# Shaping a minibinder against a leucine-rich repeat protein

The starting design, an 82-residue minibinder, laid its strands and loops against the strands and neighboring loops of a leucine-rich repeat domain from Hexamita inflata. All structures here were modeled, so every effect on binding should be read as a prediction.

Target sequence: MKSNLPSQEQKNISDITNQSGAPETLYNLSEYDKSMIEKYQNQIKDGKLTIYDSLDLKSLDFIRLLNLNKLVLKQCQQIIPKLESSTIKKLEVTDCKIYSVKDFQLKNLEVLDIWNNSEYLKSNTLVWEILQFQKLKKLLLYYWKYDLSSLSQMTRLTKLGLIKCNLHSTEALRPLINLEELCLNCNEEIDILTLQYLSNLTYLSSIQCNLVKQILGCSQTIVETERIIYI

Starting binder: GGPDIIVDDDVAIFRWTRGDLRALGLTVDEAFERSLREALRLNGLSSIDDYDEPAPQRWPDDDDDDDTLIHFYFRPREELRR

This is the structural model for those sequences.
Amino acid sequence: MKSNLPSQEQKNISDITNQSGAPETLYNLSEYDKSMIEKYQNQIKDGKLTIYDSLDLKSLDFIRLLNLNKLVLKQCQQIIPKLESSTIKKLEVTDCKIYSVKDFQLKNLEVLDIWNNSEYLKSNTLVWEILQFQKLKKLLLYYWKYDLSSLSQMTRLTKLGLIKCNLHSTEALRPLINLEELCLNCNEEIDILTLQYLSNLTYLSSIQCNLVKQILGCSQTIVETERIIYI
Amino acid sequence: GGPDIIVDDDVAIFRWTRGDLRALGLTVDEAFERSLREALRLNGLSSIDDYDEPAPQRWPDDDDDDDTLIHFYFRPREELRR
Repeated sequence: MKSNLPSQEQKNISDITNQSGAPETLYNLSEYDKSMIEKYQNQIKDGKLTIYDSLDLKSLDFIRLLNLNKLVLKQCQQIIPKLESSTIKKLEVTDCKIYSVKDFQLKNLEVLDIWNNSEYLKSNTLVWEILQFQKLKKLLLYYWKYDLSSLSQMTRLTKLGLIKCNLHSTEALRPLINLEELCLNCNEEIDILTLQYLSNLTYLSSIQCNLVKQILGCSQTIVETERIIYI
Repeated sequence: GGPDIIVDDDVAIFRWTRGDLRALGLTVDEAFERSLREALRLNGLSSIDDYDEPAPQRWPDDDDDDDTLIHFYFRPREELRR
């Protein structure tokens, strides 16, 4: 019943504790957390860590001790119910078993990027949960299948990407007066007339939007050349 | 490392970061050609001419750091869709 011996754990971690004065935190870690820190500590580059498809990933509690700037989670096959970091500013999630972000305590999060995760994250829960991130300025959603009307409450956003989201109207975006950059690529039959009220836009992309291409005359009325980078 | 890929019956979307390109030693043009080759394979098509206006798209992030996103979109021409 017991397979984890604490005495050897203390030897393996002593060199880490001599560095910055956080020895008690490392000292009280589970064997799992110690092994994850040892595994991933040398994979961090410029404050960024990418975790791929780990079948042995039981918990992300160790992340709070790594002082990351950015975390990328790709195809993590275990359920990830919570995450905590006082340093992470950017989170990217691709095909991970994350059913909710309500227990993601990321007080400094500025960028959230969700790639093809609609199977796990349900629309009505996600949008309300994202409002907790009071510093969030950039949101990217790819292949989002659910209602987006609550986006209207995310008025601090300066950058928004809704790629292949089955978006038919930009009406929910009307309150987002701080938007500077908007990508609506791959949304068919979208009406973009309300974008004329977003006076801070300097970049709009609507590549592969059939009806939007037919409304490109709106680009002459919505954006001067310096405000449209390309379509 | 490599691109994130989604393909459905309407469009193939490839997403790279500048950091991915740097780690693999790829230029944007080389990443485009790799993405095109894979898109053709996944769609069962034979030529770039089978797609509507495929073009790279860079999201204008705050700087040229490794997090800058580079997208390639490949939509089969209308007569080839469904």

The binder's D4, I6, I13 and R15 gathered around target W115, while its W59 lay against target L140, G161 and C183. Acidic binder loops met target lysines. Each mutant was compared with the parent, the best design up to that point.

## V to I at position 11, E to S at position 38

This pair was predicted to be harmless. In a binder loop, the longer I11 kept valine's packing against target K164 and C186 and also reached Q208. Helical position 38 had no steady target contact either way. The parent stayed.

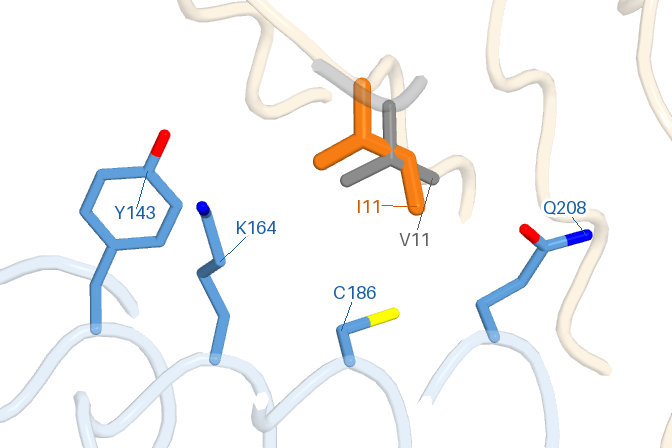
V to I at position 11 near target K164, C186 and Q208, with the old side chain gray, the new orange and target residues blue. Only one of the repeated predictions is pictured each time, with dashes for its possible hydrogen bonds; the text goes by what most predictions agree on, which may be fewer bonds.

## P to T at position 56, R to Y at position 75

Predicted binding was essentially unchanged, and neither substitution was kept. Binder Y75 still packed against target Q208 but gave up arginine's salt bridge to E188, suggesting that this charge pair was dispensable. On the binder's third strand, T56 only grazed target I207 and E224.

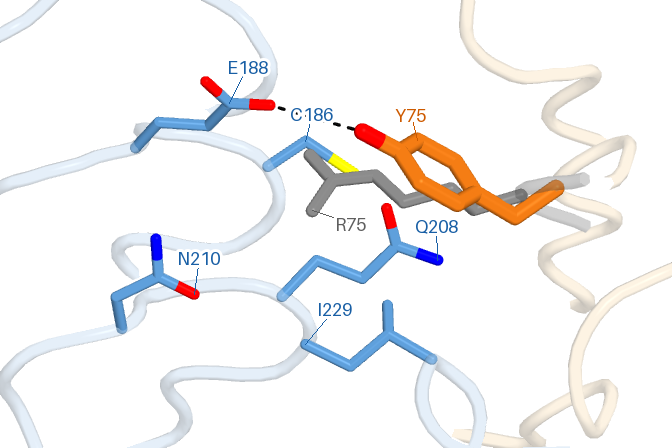
R to Y at position 75 beside target E188 and Q208.

## I to Y at position 13, L to V at position 69

The result was a large predicted loss, with no reliable pose. Binder I13 had packed against target W115, while L69 had brushed D113, L140 and Y142. Tyrosine may have been too bulky, but the two strand substitutions could not be judged separately.

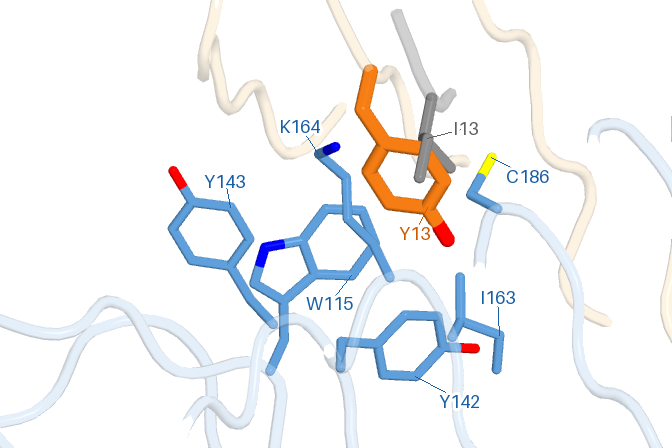
I to Y at position 13 among target W115, I163 and K164.

## R to N at position 15, L to F at position 69

These substitutions were predicted to be very harmful, and the model could not place the binder confidently. Binder R15 had formed salt bridges with target E92 and D113, packed against W115 and hydrogen-bonded to Y142. Asparagine lacks that reach and charge, although F69 may also have contributed.

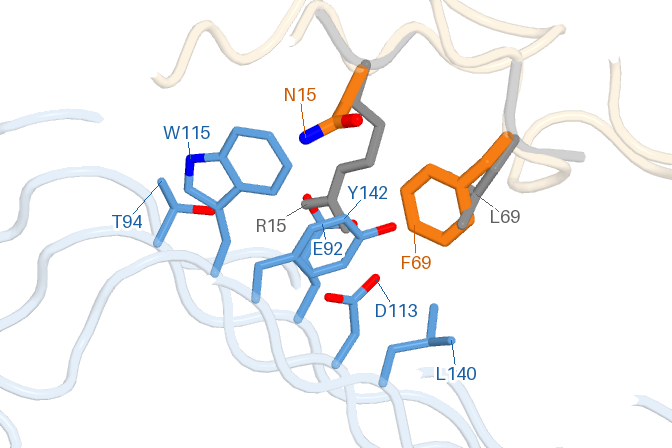
R to N at position 15 and L to F at position 69, overlaid on the parent's pose near target E92, D113 and Y142.

## F to Q at position 72

This substitution brought a large predicted loss and a different pose. Neither side chain steadily touched the target, so contacts did not explain it. F72, on the fourth strand, may have supported the binder's own fold.

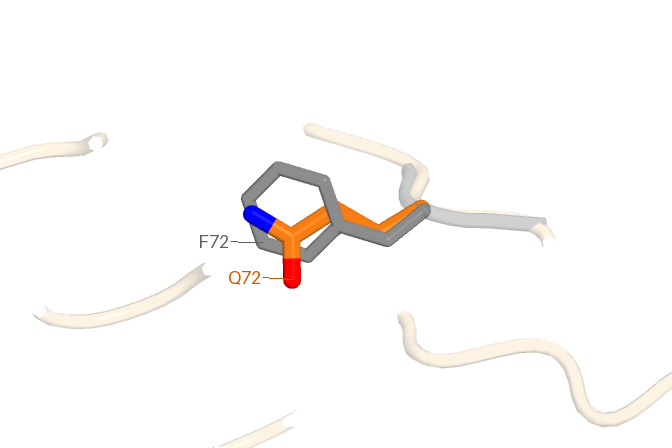
F to Q at position 72, with the parent overlaid on the new pose and no target residue close enough to draw.

## D to N at position 4

The mutant showed a predicted gain and became the parent. On the binder's first strand, D4 had formed a salt bridge with target K74 but sat near the negative E92. Neutral N4 hydrogen-bonded to K74, E92 and T94 while still packing against W115. An amide can both donate and accept hydrogen bonds, which probably suited this patch of mixed charge.

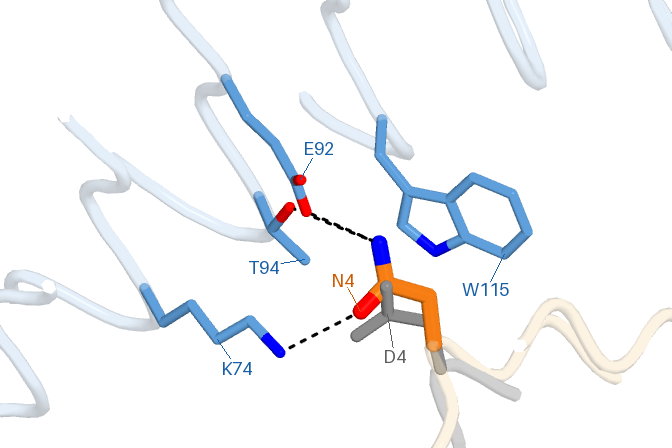
D to N at position 4 beside target K74, E92, T94 and W115.

## V to F at position 11, R to N at position 75

A large predicted loss accompanied a shift in pose. Binder F11 still packed against target K164 and C186, but N75 scarcely reached Q208, and binder D62 lost its salt bridges. Since isoleucine had been tolerated at 11, the larger ring may have displaced the binder, though N75 could share the blame.

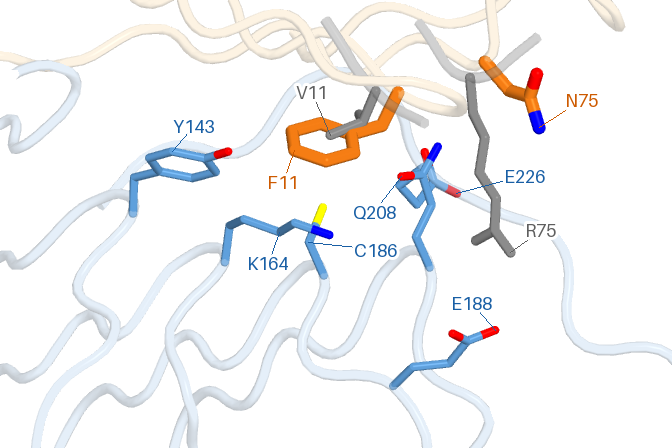
V to F at position 11 and R to N at position 75 near target K164, C186 and Q208.

## R to M at position 15

On its own, this substitution was predicted to be very harmful. The binder adopted another pose, in which M15 had no steady target contact. Methionine is long but uncharged, so length alone apparently could not replace arginine's bonds to target E92, D113 and Y142.

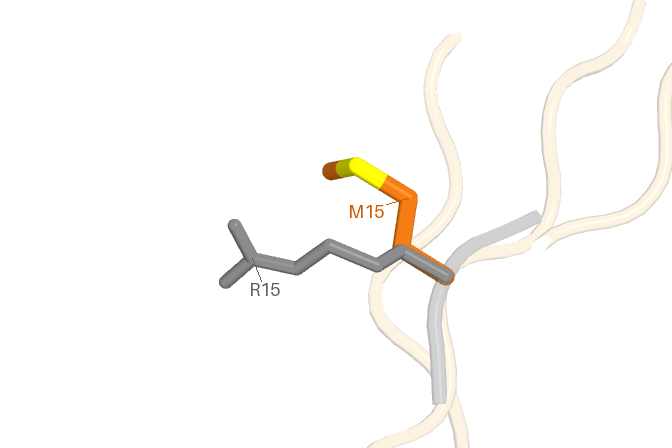
R to M at position 15, with the parent overlaid on the new pose and no target residue near enough to show.

## P to I at position 56, Q to H at position 57

Together these were predicted to be helpful, and both were carried forward. Binder I56 packed against target I228, where proline had only skimmed Y230 and I231. H57 kept glutamine's hydrogen bonds to target N185 and Y203 and its contact with I207, while adding packing against C183 and S205. Either substitution could have improved the third strand's fit.

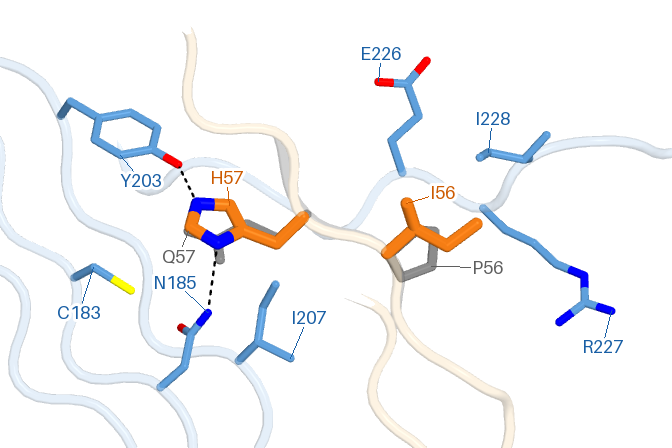
P to I at position 56 and Q to H at position 57 near target N185, Y203, I207 and I228.

## I to N at position 5

The prediction was neutral, and the parent remained. Both binder side chains made only glancing contact with target W115, so hydrophobicity seemed to matter little at this strand position.

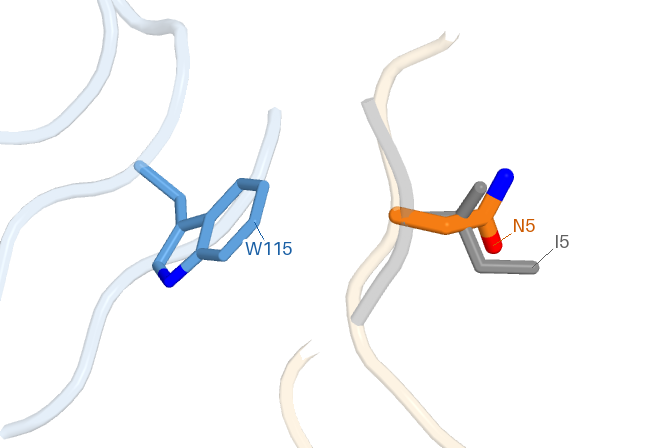
I to N at position 5 beside target W115.

## I to Q at position 5, D to Q at position 8, E to F at position 33, D to Y at position 67

This combination gave a predicted loss. Binder Q8 gave up a salt bridge to target K164, and Y67 replaced salt bridges to K48, K70 and K90 with packing against K90. Q5 hardly touched the target, and helical F33 made no steady contact. Removing acids that faced lysines was a plausible cause, though none was tested alone.

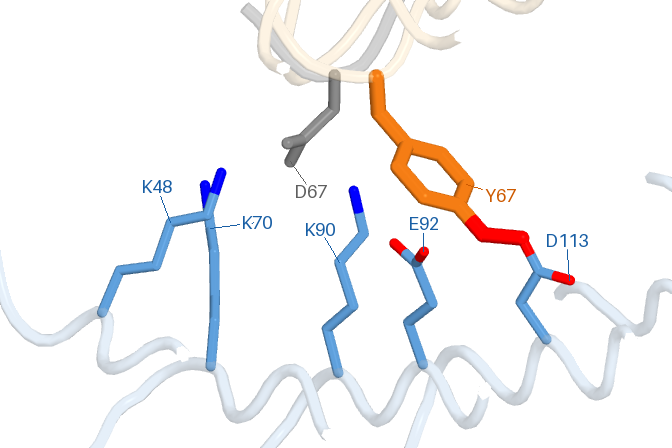
D to Y at position 67 near target K48, K70 and K90.

## I to V at position 13, F to M at position 32, A to N at position 55, D to S at position 61

The set produced a predicted gain and became the parent. Binder N55 packed against target I207 and hydrogen-bonded to Q208. The smaller V13 touched the target only lightly, while the backbone of binder V11 gained a hydrogen bond to target K164, perhaps because it could settle closer. S61 gave up a salt bridge to target K90, and helical M32 stayed off the interface. No single substitution could be credited.

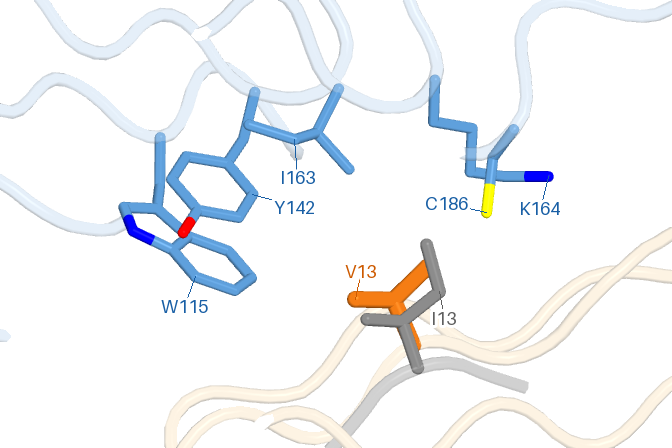
I to V at position 13 among target W115, I163, K164 and C186.

## N to D at position 4, N to A at position 55, H to E at position 57, R to F at position 75

These changes were predicted to be harmful. Binder D4 again faced the like charge of target E92, undoing an earlier helpful substitution, and A55 lost the hydrogen bond to Q208. E57 kept histidine's hydrogen bonds but not its packing against target S205 and I207. F75 traded a hydrogen bond to Q208 for packing, which evidently did not offset the rest.

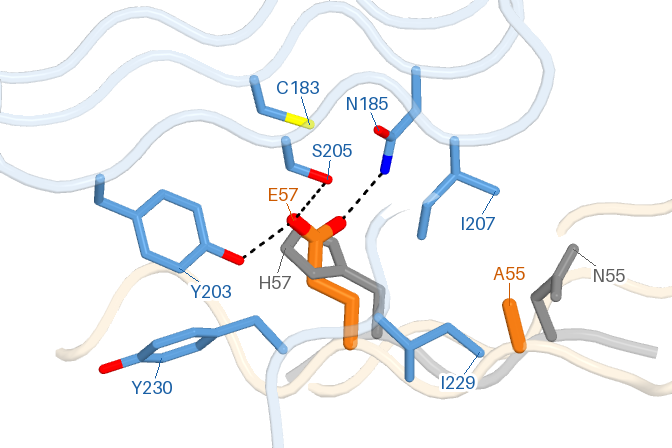
H to E at position 57 and N to A at position 55 near target N185, Y203, S205 and I207.

## N to Q at position 4, D to L at position 64, D to L at position 67, R to L at position 75

A large predicted loss left this mutant without a dependable pose. Binder D64 and D67 had paired with target lysines, and R75 had hydrogen-bonded to Q208. Leucine side chains can do neither, and Q4 lengthened a well-placed amide. Any of these might have contributed.

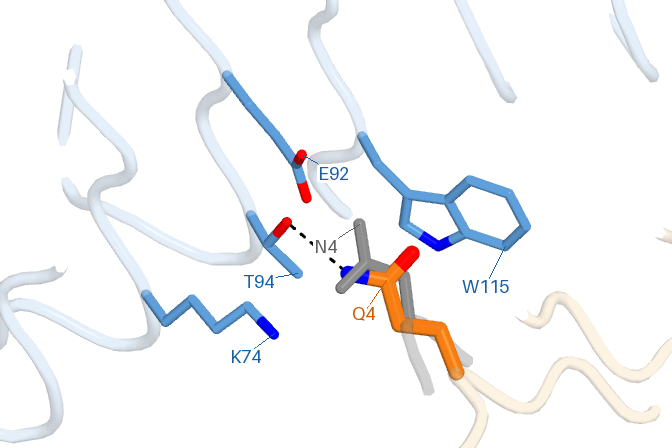
N to Q at position 4 beside target K74, E92 and T94.

## L to S at position 69, Y to F at position 73

The pair came with a predicted loss. Lacking tyrosine's hydroxyl, binder F73 lost the hydrogen bond to target N185, along with packing against I207 and Q208. S69 lost leucine's light contact with target L140 and Y142. The hydroxyl may have mattered, but every mutant altered at 69 had also fared worse.

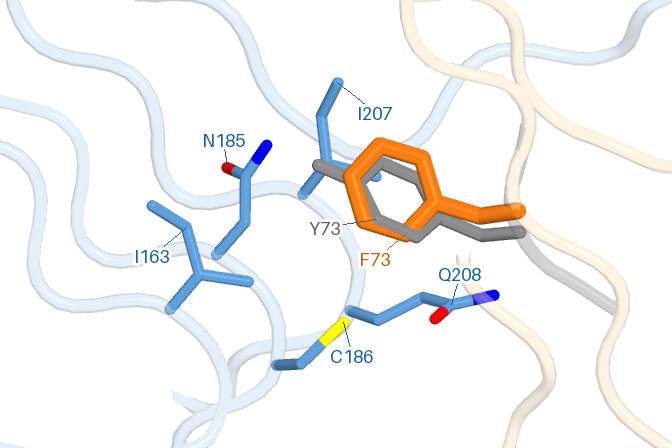
Y to F at position 73 near target N185, I207 and Q208.

## N to S at position 4, R to Q at position 15

This mutant was predicted to bind far less well. Binder S4 retained asparagine's contacts. Q15 hydrogen-bonded to target E92 and D113, but the salt bridges and the bond to Y142 disappeared. Together with the methionine result, this suggested that position 15 needed its positive charge.

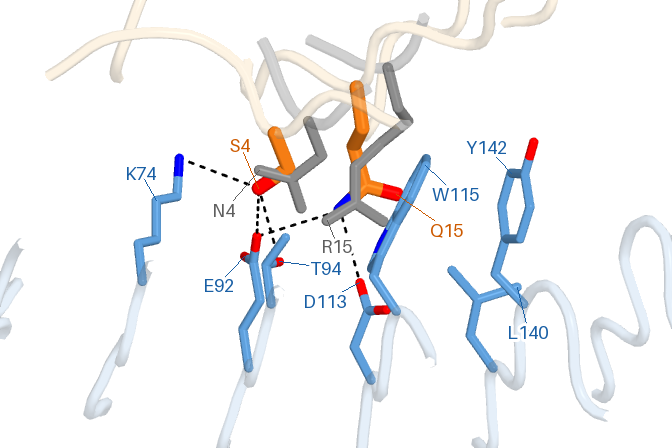
R to Q at position 15 and N to S at position 4 near target K74, E92, D113 and W115.

## What the predictions favored

The best design carried N4, V13, M32, N55, I56, H57 and S61. It showed a large predicted gain over the start, with a confidently modeled interface.

Final binder: GGPNIIVDDDVAVFRWTRGDLRALGLTVDEAMERSLREALRLNGLSSIDDYDEPNIHRWPSDDDDDDTLIHFYFRPREELRR

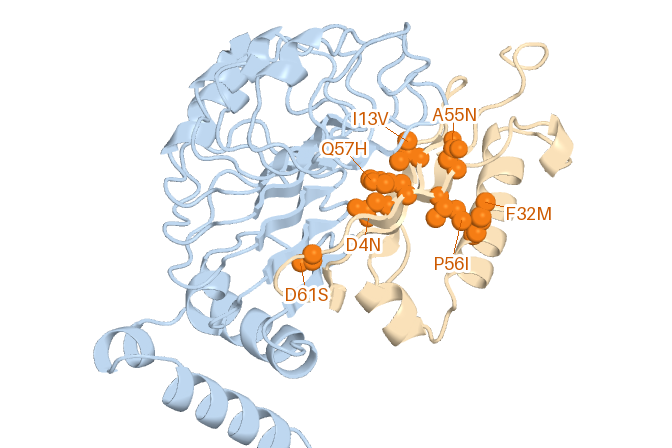
The final complex, with the target pale blue, the binder pale orange and the changed side chains as orange spheres.

The predictions favored arginine at binder position 15, facing target E92 and D113, and a neutral amide at 4, between target K74 and E92. Along the third strand, they favored N55, I56 and H57, combining hydrogen bonds with packing on and around target I207. Binder I6 and W59 supplied hydrophobic contact throughout, although neither was varied.

With less certainty, the models preferred modest aliphatic side chains at binder positions 11 and 13, leucine at 69, tyrosine at 73, and acids at 8, 64 and 67 opposite target lysines. They argued against neutralizing R15, placing an acid at 4, putting aromatic rings at 11 or 13, or making F72 polar, even though it lay off the interface.